An exposed strand edge poses a double chemical problem: its backbone needs hydrogen-bond partners, while the nonpolar side chains beside it need cover from water. Here that edge belongs to a DUF2190 family protein, and its partner is a 68-residue minibinder. All structures and outcomes below are computed predictions, with no experimental measurement behind them.

Target sequence: MKVSYEGVAEQVATFQVDTTDTTMLTPGAAVALSGNGTVKACPASATPAGVVRSVENGMAAVQVAGYMRFPCAEAMTVGYAQLALDSSKKLAAGSTGRGGLVTDVDGDTDTCGVIFC

Starting binder: GSMTPRIYPDESGDGYILEISRRIRTNDGRLRDNRMKVDLNDVPESEYPAVVAEAMRMFEDVLRQVYQ

A model of the two together, with the target as the first chain:
């Protein structure tokens, strides 16, 4: 059963795009803070601060809370977990990370929906 | 807010979507619409009432965890 929770608890904020990072940010990309008010592509094994909604003029609208979708590790299951990107930049549960509620796992697209508050 | 289920045709397919919505007032005083969608494409119509009941329970549990 495919489900989604679009817009639940959603919060969006605007950040500067880190000009020292060579990775282009596009809608759907996970990001991490790289300085005051500044984001870059989320590194492998790091915890995402949010997901890019749009990028214009060196600024990114980043969803920082609420329902977001990520590529996920093969073993992802629903429930509350501590979440971070693994070495392949897929969201995975572990002993550290950002607490979130995994609401759905889609094995056809290898993605999961997560609510971060 | 009370939960409001709706079933309507999927525009991009030949199936149906179940949407459940609930309006919640957040701490900043704003009303937020919350929605859960379920793809009914491979669900027999005879099972729709059970899927609606399960989805409503799932949505209530998710919203309770999110909004406490």
């Amino acid at each position: 059963m495919k489900v989604s929770y679009e817009g639940v608890a959603e919060q969006v904020a605007t950040f500067q795009v880190d000009t020292t990072d060579t990775t282009m940010l596009t809608p759907g990309a996970a990001v991490a803070l790289s300085g005051n008010g500044t984001v870059k592509a989320c590194p492998a094994s790091a915890t995402p601060a949010g997901v890019v909604r749009s990028v214009e003029n060196g600024m990114a609208a980043v969803q920082v809370a609420g329902y977001m979708r990520f590529p996920c590790a093969e073993a992802m299951t629903v429930g509350y977990a501590q979440l971070a990107l693994d070495s392949s930049k897929k969201l995975a549960a572990g002993s550290t990370g950002r607490g979130g509620l995994v609401t759905d796992v889609d094995g056809d697209t290898d993605t999961c929906g997560v609510i971060f508050c | 807010g009370s939960m409001t289920p709706r079933i309507y045709p999927d525009e991009s397919g030949d199936g149906y979507i179940l949407e459940i919505s609930r309006r919640i007032r957040t701490n900043d005083g704003r009303l937020r619409d919350n929605r859960m969608k379920v793809d009914l494409n491979d669900v027999p119509e005879s099972e729709y009432p059970a899927v609606v009941a399960e989805a409503m329970r799932m949505f209530e549990d998710v919203l309770r965890q999110v909004y406490q």

At the start, the binder's third strand runs along the target's N-terminal segment, with binder Lys37 and Asp39 pairing backbone to backbone with target Ser4 and Lys2. The binder's helix covers target Met1, Tyr5, Leu101, Thr103 and Ile115. Each round edits the current lead, initially this starting binder.

Round 1 makes Leu63Asp, at a helix leucine that grazes target Val8. The edit is predicted to be strongly unfavorable for binding and is dropped. No reliable bound arrangement emerges, plausibly because a carboxylate is costly to bury beside a nonpolar surface.

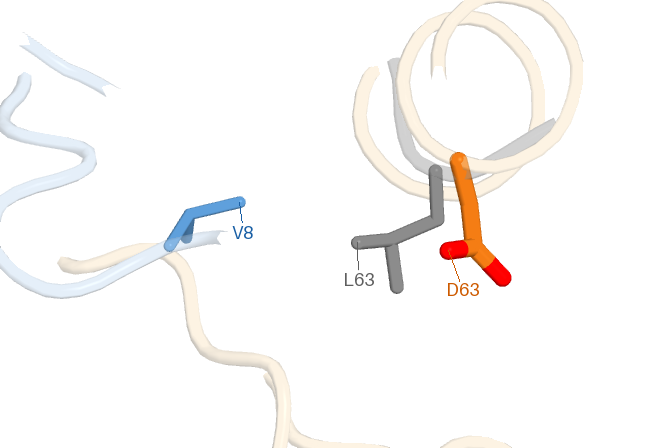
Leu63Asp near target Val8, with the old side chain gray, the new one orange and target residues blue. Throughout, dashed lines are the polar contacts of just the one model drawn; the description keeps to bonds found in a majority of the models.

Round 2 makes Arg35Phe in the third strand, where arginine brushes target Ser4, Tyr5, Glu6 and Val8. Binding is expected to stay about level with the current lead, which is retained. Phe35 pairs with the backbone of target Glu6 and binder Leu63 settles against target Val8, but these contacts bring no clear advantage.

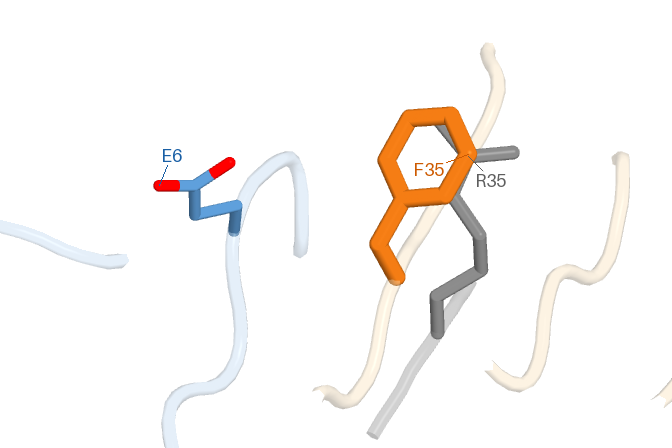
Arg35Phe beside target Glu6.

In round 3, Lys37His replaces the strand lysine whose backbone pairs with target Ser4. In the model, it renders the binder far more potent at binding the target, and this variant becomes the current lead. His37 makes the same backbone hydrogen bond, so the contacts do not explain the gain.

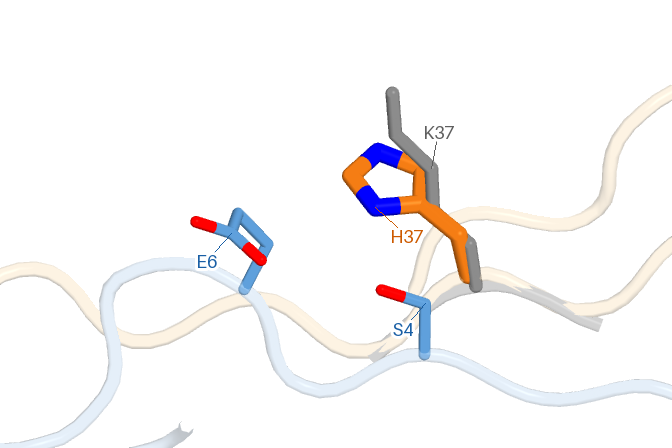
Lys37His with target Ser4 and Glu6.

Round 4 makes Arg32Asp, at a strand arginine now in only light contact with target Glu10. The edit is computed to be highly unfavorable for binding and is set aside. The binder cannot be placed with confidence; repulsion between aspartate and target Glu10 is one possible cause in this background.

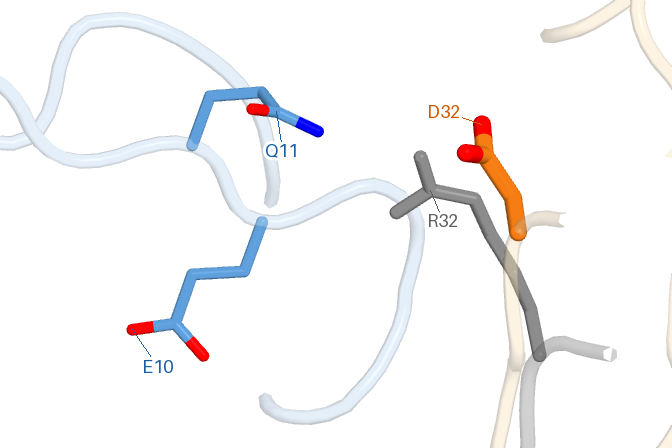
Arg32Asp near target Glu10 and Gln11.

Round 5 makes Met36Tyr, where the strand methionine rests against target Val3 and Tyr5. Binding is expected to fall sharply relative to the current lead, so methionine stays. The complex becomes uncertain, which suggests that a rigid ring fits this space less well than a flexible chain.

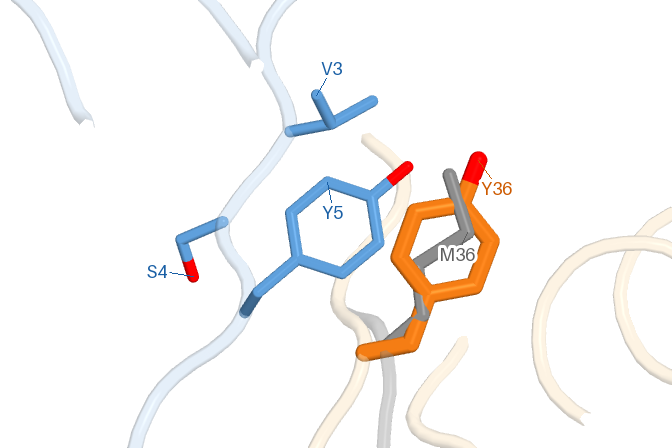
Met36Tyr with target Val3, Ser4 and Tyr5.

In round 6, Asn34Ala trims a strand asparagine that skims target Val8 and Ala9. This is predicted to render the binder more potent, and the edit joins Lys37His in the current lead. Ala34 only brushes target Glu6, Gly7 and Val8, but binder Arg35 gains a backbone hydrogen bond and a salt bridge with target Glu6, and binder Leu63 packs against target Val8. Removing the amide may let these neighbors seat better.

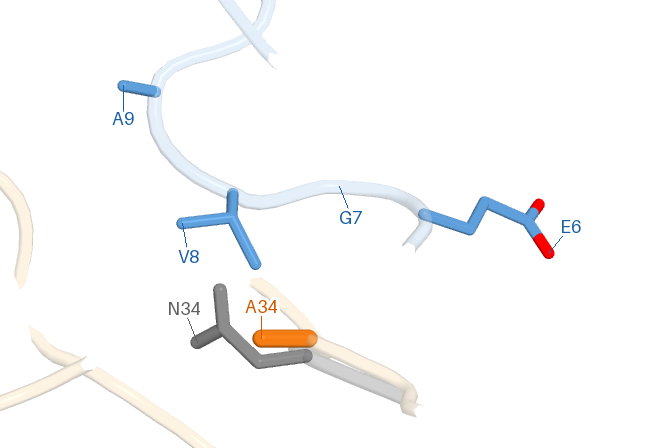
Asn34Ala beside target Glu6, Gly7, Val8 and Ala9.

Round 7 makes Met58Trp, at a helix methionine lying against target Met1. The edit is modelled as very unfavorable for binding and is discarded. No dependable complex results, perhaps because the indole is too bulky for the space beside the target's N terminus.

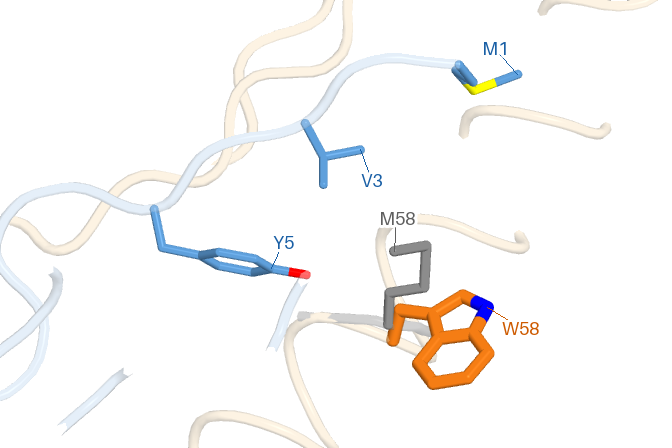
Met58Trp with target Met1, Val3 and Tyr5.

Round 8 makes Glu54Leu, at a helix glutamate with no lasting target contact. Binding is expected to drop far below that of the current lead, which keeps Glu54. The binder's placement becomes unreliable. Direct contacts do not explain this, though the glutamate might support the binder's own fold.

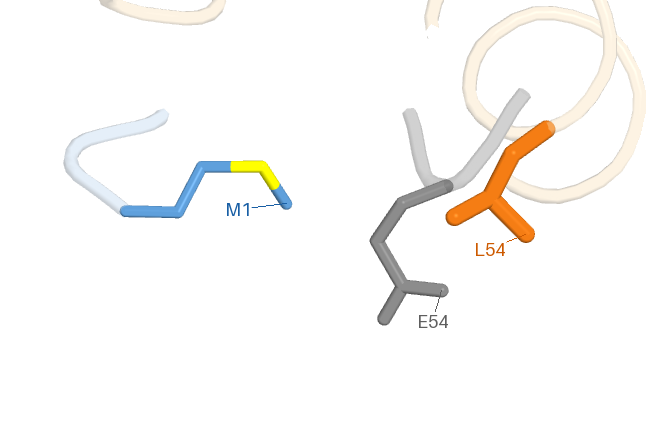
Glu54Leu near target Met1.

In round 9, His37Lys restores the original residue where histidine pairs with the backbone of target Ser4. It renders the binder much less potent in the prediction, so His37 remains. Lys37 keeps the backbone bond and even adds packing and a salt bridge with target Glu6. Histidine is thus preferred in both backgrounds, for reasons the contacts do not reveal.

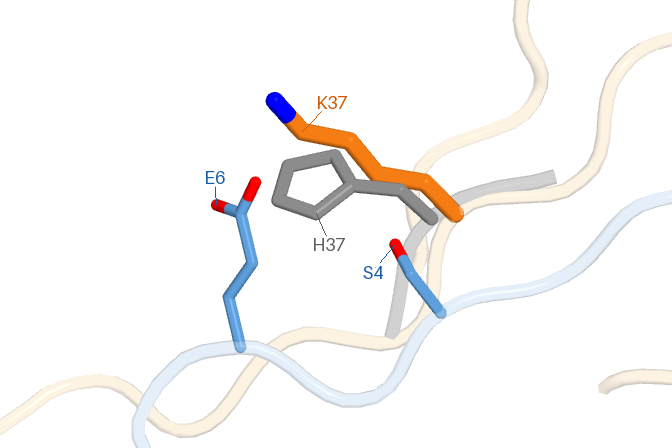
His37Lys with target Ser4 and Glu6.

Round 10 makes Met36Ile, at the methionine spanning target Val3 and Tyr5. The edit is predicted to be strongly unfavorable for binding and is not kept. Ile36 holds target Tyr5 but loses Val3, which binder Met58 now touches. The shorter, branched chain seems to lack methionine's reach and flexibility.

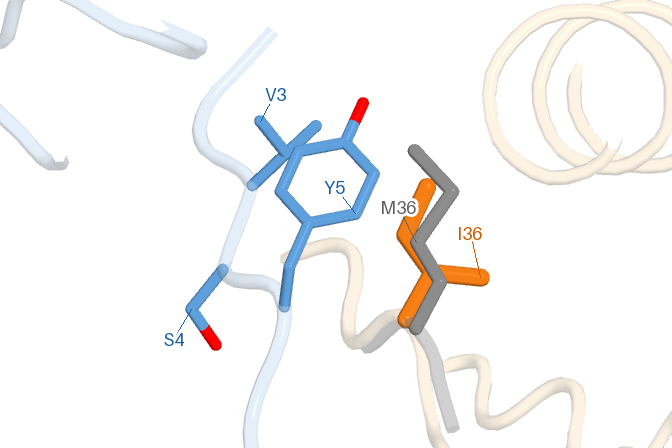
Met36Ile with target Val3, Ser4 and Tyr5.

Round 11 tries Met36Val at the same contact with target Val3 and Tyr5. Expected binding decreases steeply, and the current lead stands. The model finds no convincing placement, consistent with a still shorter branched chain leaving the space poorly filled.

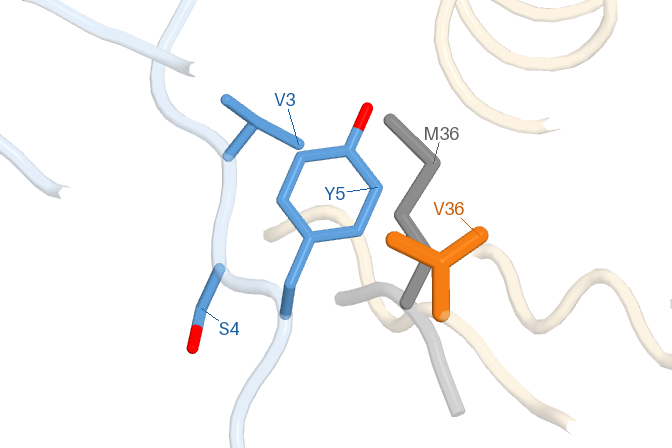
Met36Val with target Val3, Ser4 and Tyr5.

In round 12, Val38Trp enlarges a strand valine that sits against target Met1. The edit is computed to leave the binder far less potent and is rejected. The bound arrangement is uncertain; a large ring here may crowd the neighboring backbone pairs apart.

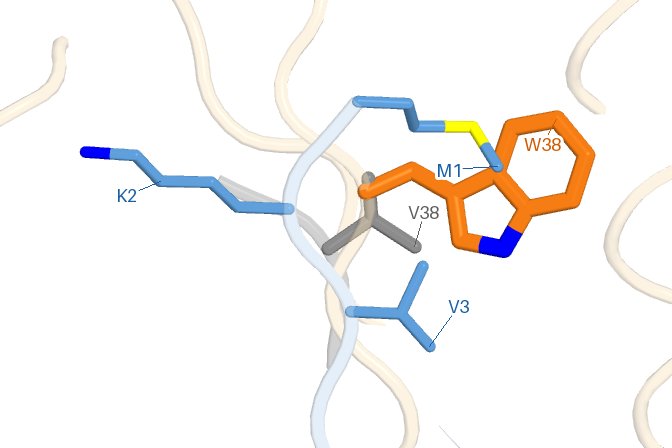
Val38Trp beside target Met1, Lys2 and Val3.

Round 13 makes Asn41Ser, at a loop asparagine without persistent target contact. The edit is predicted to be roughly neutral for binding, and the current lead keeps asparagine. Serine does not engage the target either, which probably explains the indifference.

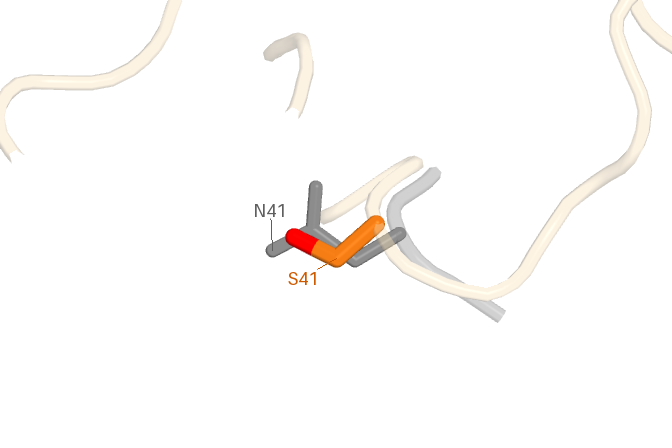
Asn41Ser, with no target residue close enough to be drawn.

Round 14 makes Met36Leu, again replacing the methionine over target Val3 and Tyr5. Binding is expected to decrease greatly relative to the current lead, so the edit is dropped. Leu36 keeps both contacts, and binder Val38 gains one with target Val3, so the contacts alone do not account for the loss. Taken together, the substitutions suggest a need for methionine's slender, unbranched shape.

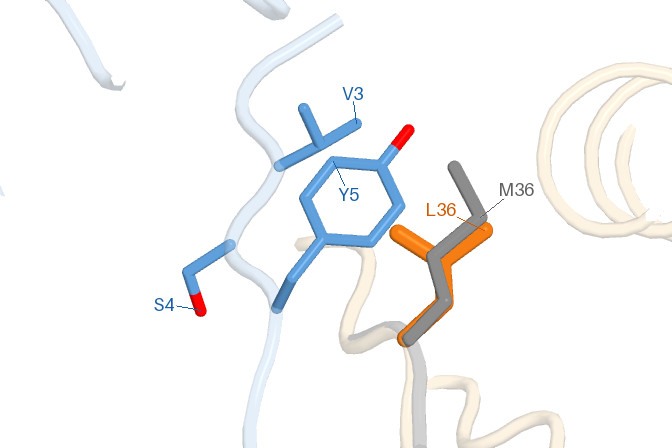
Met36Leu with target Val3, Ser4 and Tyr5.

Round 15 repeats Arg32Asp, now in a binder that carries Ala34 and whose Arg32 has no stable target contact. The edit renders the binder more potent in the model and enters the current lead. Asp32 hydrogen-bonds to the backbone of target Ala9, while binder Arg35 and Tyr67 gain packing against target Glu6 and Val8, respectively. Only Asn34Ala separates this background from that of round 4, so alanine may allow a local geometry that suits aspartate.

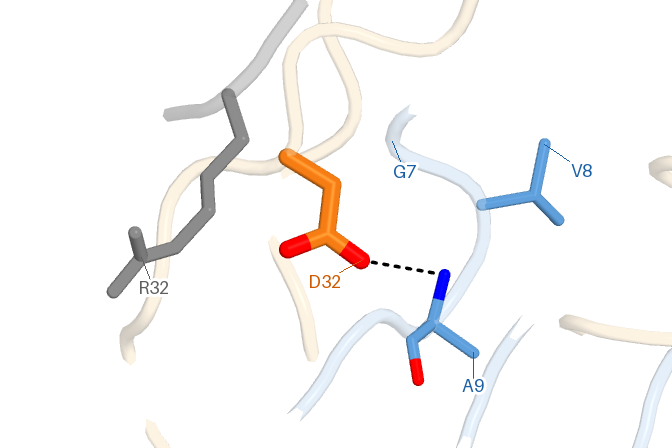
Arg32Asp near target Gly7, Val8 and Ala9.

Round 16 makes Ala34Thr, where alanine lightly touches target Glu6, Gly7 and Val8. The edit is modelled as about neutral for binding, and Ala34 stays. Thr34 packs more fully against target Gly7 and Val8, a gain perhaps offset by the cost of partly burying its hydroxyl.

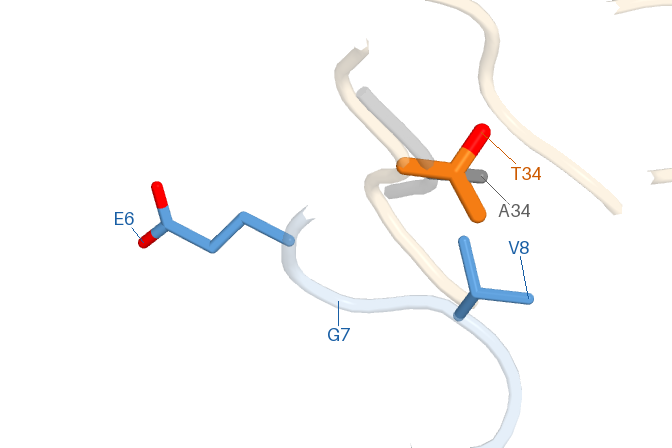
Ala34Thr beside target Glu6, Gly7 and Val8.

Round 17 makes Leu63Phe, at the helix leucine now seated against target Val8. Binding is expected to fall far short of the current lead, which is unchanged. Phe63 has no sustained target contact, binder Asp32 loses its hydrogen bond to target Ala9, and binder Val62 leaves target Thr103. The ring probably fits poorly and shifts the interface.

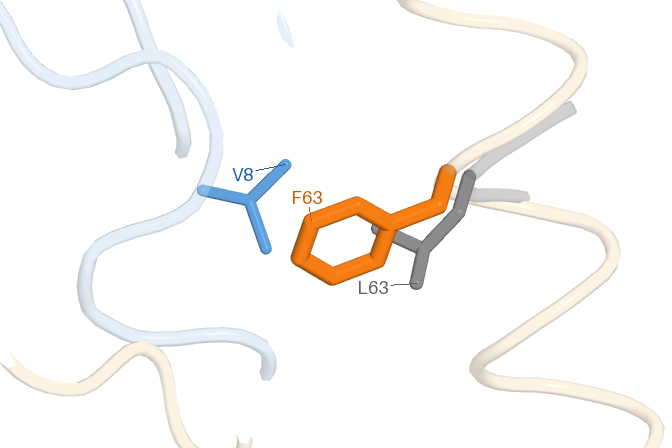
Leu63Phe near target Val8.

The best design overall is the round 15 variant, Arg32Asp+Asn34Ala+Lys37His. It is predicted to bind far better than the starting binder, and its interface is modelled with confidence.

Final binder: GSMTPRIYPDESGDGYILEISRRIRTNDGRLDDARMHVDLNDVPESEYPAVVAEAMRMFEDVLRQVYQ

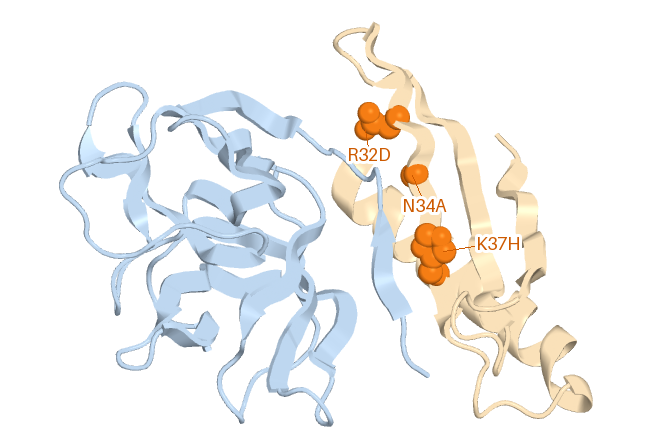
The whole final complex, with the target pale blue, the binder pale orange and side chains that differ from the start as orange spheres.

For this target, the predictions favor a paired strand backed by closely fitted nonpolar side chains. Binder Arg35, His37 and Asp39 pair with the backbone of target Glu6, Ser4 and Lys2. Histidine is much preferred to lysine at 37, while position 35 tolerates phenylalanine in the starting background. Beside the target's Gly7 to Ala9 loop, binder position 34 favors a small residue, alanine or threonine, and Asp32 helps with Ala34 but hurts with Asn34.

The favored packing places binder Met36 over target Val3 and Tyr5, a compact Val38 and a flexible Met58 against target Met1, and an aliphatic Leu63 against target Val8. Binder Phe59, Val62, Gln65, Val66 and Tyr67 complete the helix face, although no edit tests them. The predictions argue against branched or aromatic residues at 36, tryptophan at 38 or 58, aspartate or phenylalanine at 63, and leucine in place of Glu54, even though that glutamate makes no lasting contact with the target.